Mutating an antibody Fv against a Sulfurovum response regulator

The target was a two-component response regulator from Sulfurovum sp., possibly just one domain of it: MSLKNFGAKTILIAEDDTFNMQLLQALLANISTFKTIPSYDGAEALEILNSSGTEIDMILLDIRMPIMTGEEFLKEIKGNTALSDIPVLVISVDQDNEAELREMGAVDFIQKPFDINDLEKKISAAFGESN

The starting antibody Fv was: VH: QVQLVESGGGLVKPGGSLRLSCAASGFTFSNGFMSWVRQAPGKGLEWVGRILIKPLNYTTDYAAPVKGRFTFSRDDSKNTLYLQMSSLKTEDTALYYCTTVYQNEGMFGDTEFYWGQGTLVTVSS VL: DIQMTQSPSSLSASVGDRVTITCRASQSISRNLNWYQQKPGKAPKFLIYASRTRYGGVPSRFRGSGSGTDFTLTISSLQPEDFATYYCQQDSYSSSTFGQGTKVEIK

All structures here were computed, as was every judgement that a change raised, lowered or preserved binding; nothing was measured.

The first candidate changed L to E at position H:56 and S to G at position L:30 (H: and L: mark the binder's heavy and light chains, each numbered sequentially; target residues have no prefix). It was predicted to underperform the reference, the best design so far, which was then the starting Fv. In CDR-H2, H:L56 had rested against the target's helical A26 and L27, whereas glutamate only grazed L27, plausibly because a charge suits that nonpolar patch poorly. Glycine in CDR-L1 gave up the contact with Y40, and H:P55 and H:N57 lost their hydrogen bonds to N30.

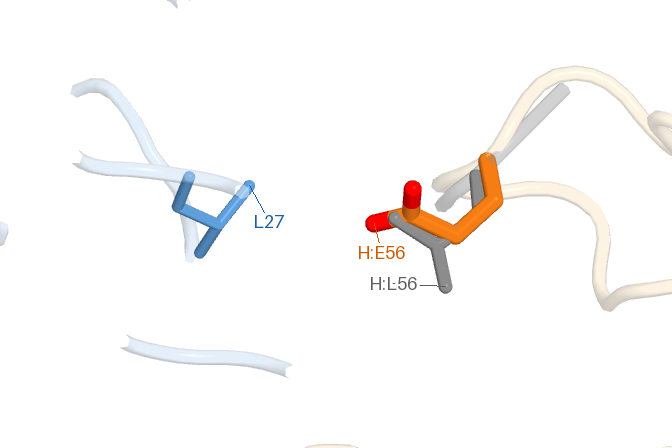
L to E at H:56 near target L27, with the old side chain overlaid in gray, the new one in orange and the target in blue. Throughout, dashed lines are the polar contacts of just the one model drawn; some don't hold up in repeat predictions, and the text doesn't count them.

The binder bearing V to T at position H:101, F to W at position H:108 and Y to K at position L:93 was expected to stick far worse than the reference. H:V101 had packed against F19, H:F108 against N20, L23, L24, L27 and F114, and L:Y93 against Q22 and A26. No reliable complex emerged, so the cause remained unclear, although tryptophan may have been too large for its site.

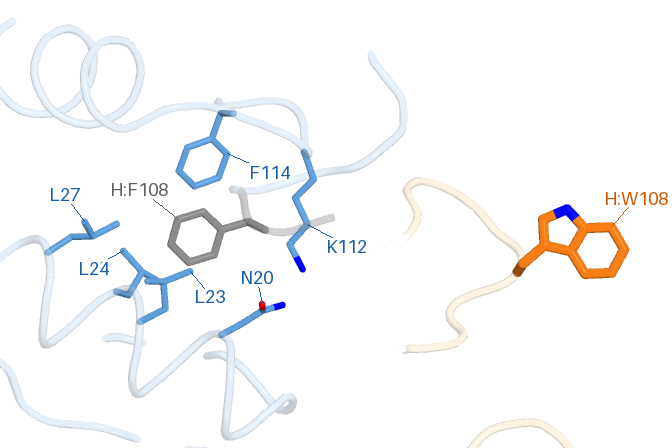
F to W at H:108, placed in the earlier pose among target N20, L23, L24, L27, K112 and F114.

Changing S to I at position L:30 and Y to Q at position L:93 appeared to impair predicted binding. Isoleucine kept the contact with Y40. Glutamine in CDR-L3 still touched Q22, but lost the backbone hydrogen bond to it and the packing against A26. Hydrogen bonds from CDR-H2 to N30 and from L:N32 to Q22 also disappeared, so the cost may have been spread across the interface.

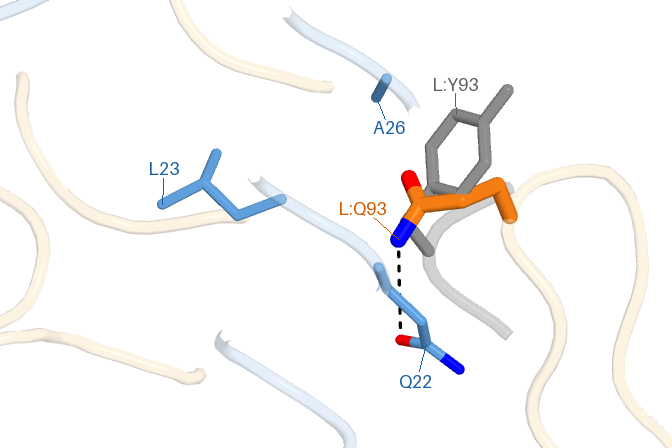
Y to Q at L:93, with target Q22, L23 and A26.

The binder with P to S at position H:55 and G to W at position H:109 roughly matched the reference in predicted binding. Serine lacked proline's packing against I116, while tryptophan reached V93 and K112, beyond the range of glycine. The Fv shifted, gaining polar contacts with D17, Q22 and E44 but losing hydrogen bonds to N30 and F114. The gains and losses seemed to cancel.

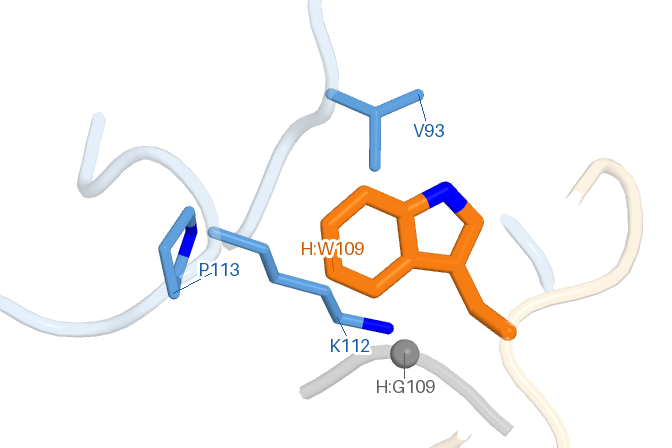
G to W at H:109, overlaid near target V93, K112 and P113.

Bearing L to Y at position H:56, G to E at position H:106 and N to Y at position L:32, the next candidate was predicted to stick far worse than the reference. H:L56 had covered A26 and L27, H:G106 had brushed P113, and L:N32 had hydrogen bonded to Q22. Every replacement added bulk, but without a trustworthy pose none could be singled out.

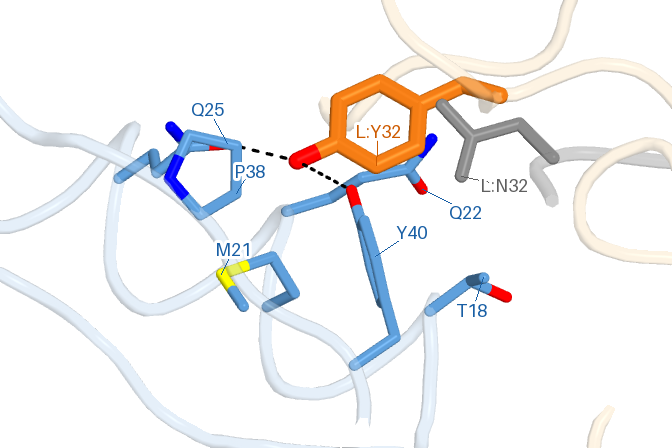
N to Y at L:32, with target T18, M21, Q22, Q25, P38 and Y40.

Changing V to Y at position H:101 and Y to G at position L:93 appeared to have little effect on computed binding. Tyrosine packed against F19 as valine had, suggesting room for a ring there. Glycine lost the A26 contact and barely reached Q22, while L:N32 moved its hydrogen bond from Q22 to Y40. The original L:Y93 was evidently dispensable in this combination.

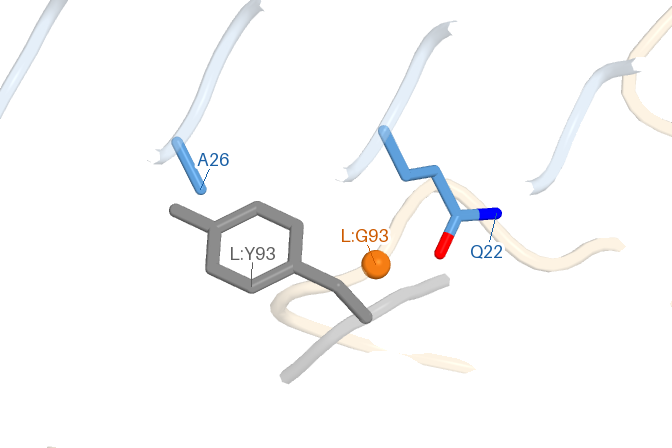
Y to G at L:93, with target Q22 and A26.

The binder with T to P at position H:111 and S to T at position L:92 fell far below the reference in predicted binding. H:T111, in CDR-H3, had leaned on F19, and L:S92 had only skimmed Q22. Both proline and a branched side chain can restrict a loop's shape, but the complex was too uncertain to show whether either did.

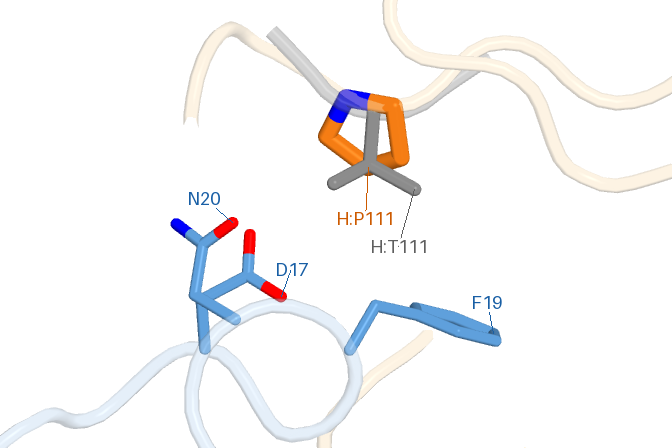
T to P at H:111, with target D17, F19 and N20.

A candidate bearing M to R at position H:107 and T to P at position H:111 was expected to stick about as well as the reference. Methionine had packed against L27, D115 and I116 and made a backbone hydrogen bond with F114; arginine held no lasting contact. Proline touched D17 and F19, and in the shifted pose H:F108 left N20, L23 and L24 and met V93. These contacts did not explain why so much loss was tolerated. They did show that proline could fit at H:111, which pointed to L:T92 or the pairing as the previous candidate's problem.

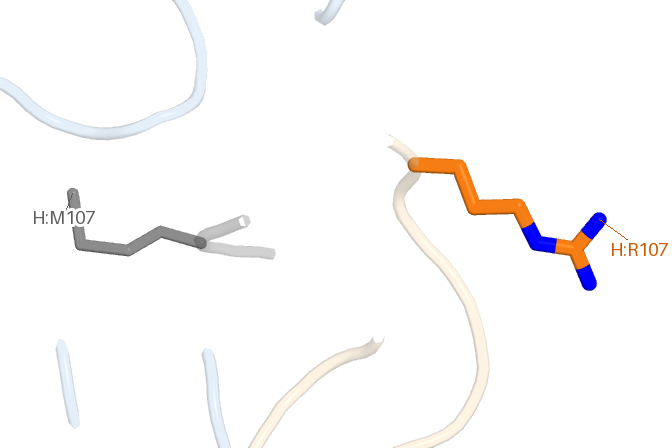
M to R at H:107 in overlay, with no target residue near enough to draw.

Changing L to N at position H:56 and D to E at position L:91 appeared to leave predicted binding about the same. Asparagine made only glancing contact with leucine's partners A26 and L27, and glutamate packed against Q22 without the former backbone hydrogen bond. L:N32 and L:Y93 also lost their bonds to Q22. New links from H:R50 to Q22, L:R31 to E44 and L:N32 to Y40 may have compensated.

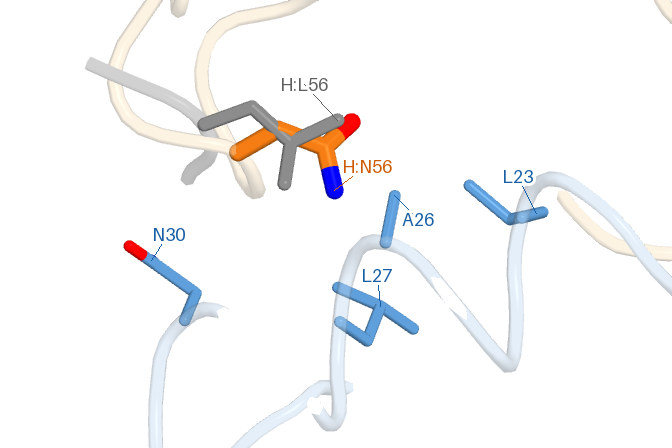
L to N at H:56, with target L23, A26, L27 and N30.

The binder with G to A at position H:109 and T to F at position H:111 was predicted to underperform the reference by a wide margin. Glycine had lain lightly against P113 and threonine against F19, and the mutant had no dependable pose. Since H:109 had accepted tryptophan earlier, crowding by the ring at H:111 seemed the likelier, though untested, explanation.

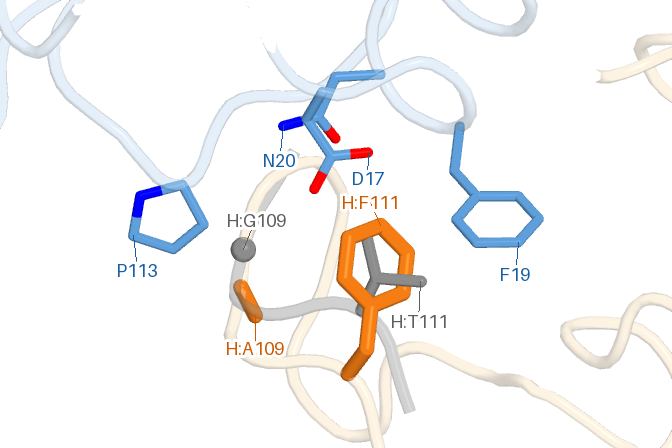
T to F at H:111 and G to A at H:109, with target D17, F19, N20 and P113.

Bearing F to M at position H:33 and L to W at position H:56, another candidate stuck about as well as the reference in the model. In CDR-H1, methionine kept F19 but traded L23 for Q22, while tryptophan spread over F19, L23 and L27. The pose moved, exchanging hydrogen bonds to N20 and N30 for others to D17 and I116. H:56 could therefore hold a large ring, though with no net gain here.

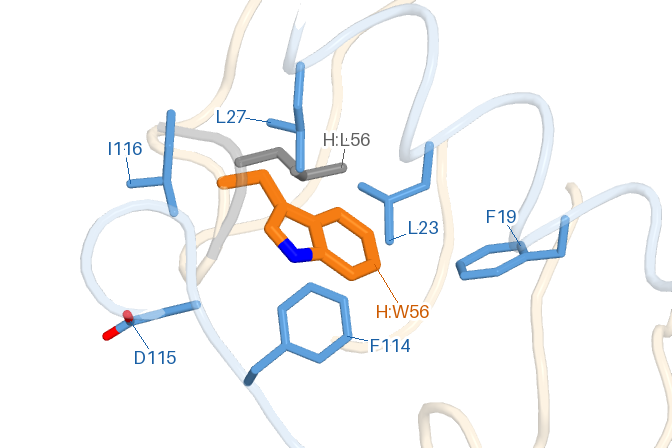
L to W at H:56, overlaid near target F19, L23, L27, F114, D115 and I116.

Changing L to V at position H:56, Y to F at position H:102 and Y to F at position L:93 appeared to improve predicted binding, and this candidate became the reference. Valine retained A26 and L27, and H:F102 just reached F19, where tyrosine had made no stable contact. L:F93 lost its backbone hydrogen bond but lay along Q22, Q25, A26 and A29, a helical face whose alanines plausibly suit a ring without a hydroxyl. As the Fv resettled, H:I53 met L23 and H:T59 bonded to N30, while H:M107 released L27 and F114. The credit belonged to the three mutations jointly.

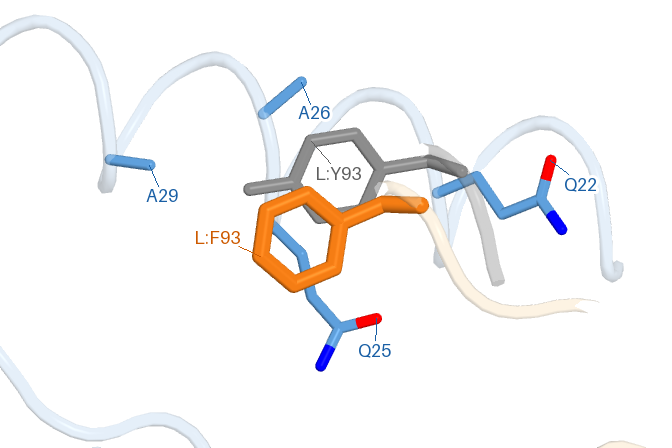
Y to F at L:93, overlaid near target Q22, Q25, A26 and A29.

The binder with P to A at position H:55 and S to Y at position L:30 was predicted to outbind this new reference, and replaced it with all the accumulated mutations. Alanine, like proline in this pose, only brushed L27 and I116. Serine had hovered near P38, Y40 and E44, whereas tyrosine packed onto I37 and P38 in a target strand. Covering that nonpolar surface was the likelier source of the gain, although neither mutation was tried alone.

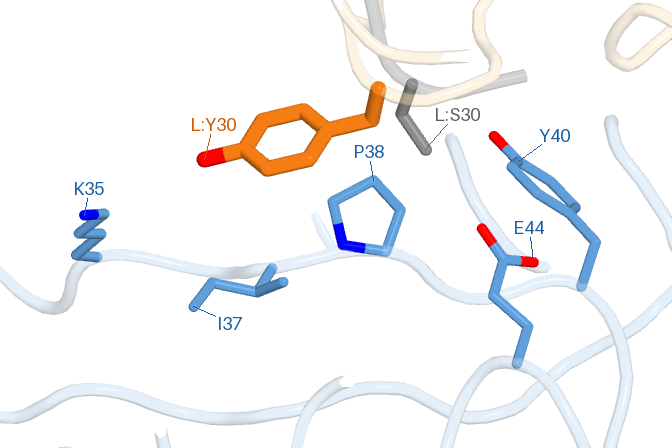
S to Y at L:30, with target K35, I37, P38, Y40 and E44.

The binder bearing T to Q at position H:111 and D to Q at position L:91 was expected to stick worse than the reference, so neither mutation was kept. H:Q111 exchanged threonine's hydrogen bond to D17 for bonds to T18 and the F19 backbone. L:Q91 lost aspartate's hydrogen bonding to Q22, and L:F93 slipped off Q22 too. Loosening that anchor probably outweighed the added contacts.

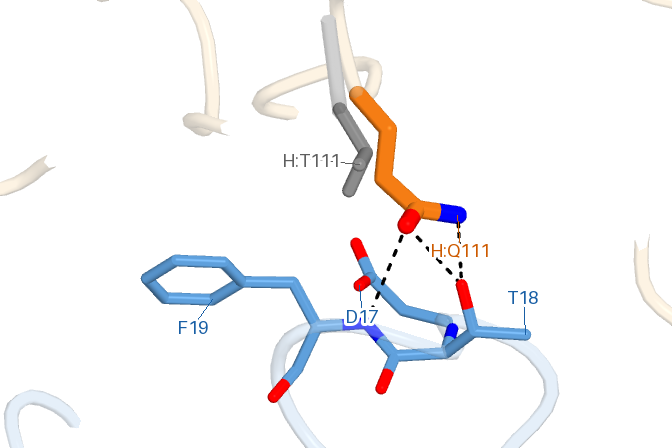
T to Q at H:111, with target D17, T18 and F19.

The best design overall carried H:A55, H:V56, H:F102, L:Y30 and L:F93. It had a confidently modelled interface and was predicted to bind far better than the start: VH: QVQLVESGGGLVKPGGSLRLSCAASGFTFSNGFMSWVRQAPGKGLEWVGRILIKAVNYTTDYAAPVKGRFTFSRDDSKNTLYLQMSSLKTEDTALYYCTTVFQNEGMFGDTEFYWGQGTLVTVSS VL: DIQMTQSPSSLSASVGDRVTITCRASQSIYRNLNWYQQKPGKAPKFLIYASRTRYGGVPSRFRGSGSGTDFTLTISSLQPEDFATYYCQQDSFSSSTFGQGTKVEIK

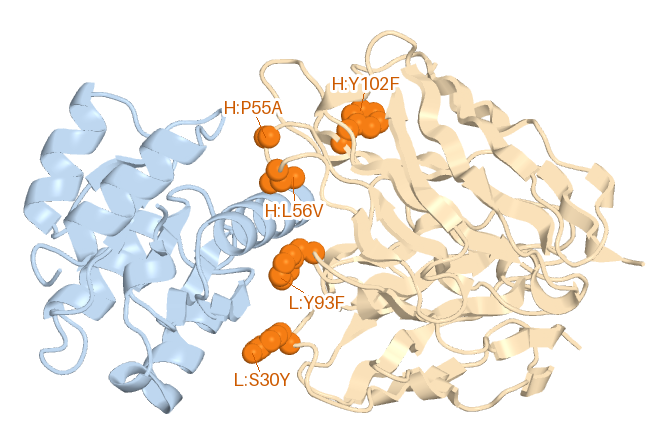
The final complex, with the target in pale blue, the binder in pale orange and the mutated side chains as orange spheres.

For this target, the predictions favor nonpolar cover along the helix from F19 to A29: H:F33 and H:V101 on F19, H:I53 on L23, a compact valine at H:56 on A26 and L27, and phenylalanine at L:93. A tyrosine at L:30 extends that cover to I37 and P38. Around it they favor polar partners: L:D91 for Q22, H:Q103 and H:T111 for D17, H:T59 for N30, L:N32 for Y40, and a positive L:R31 for D41 and E44.

They argue against glutamate at H:56, lysine or glutamine at L:93, glutamine at L:91, and added bulk at H:108, H:111 or L:32. Each of these was seen only alongside other mutations, so the cautions are tentative.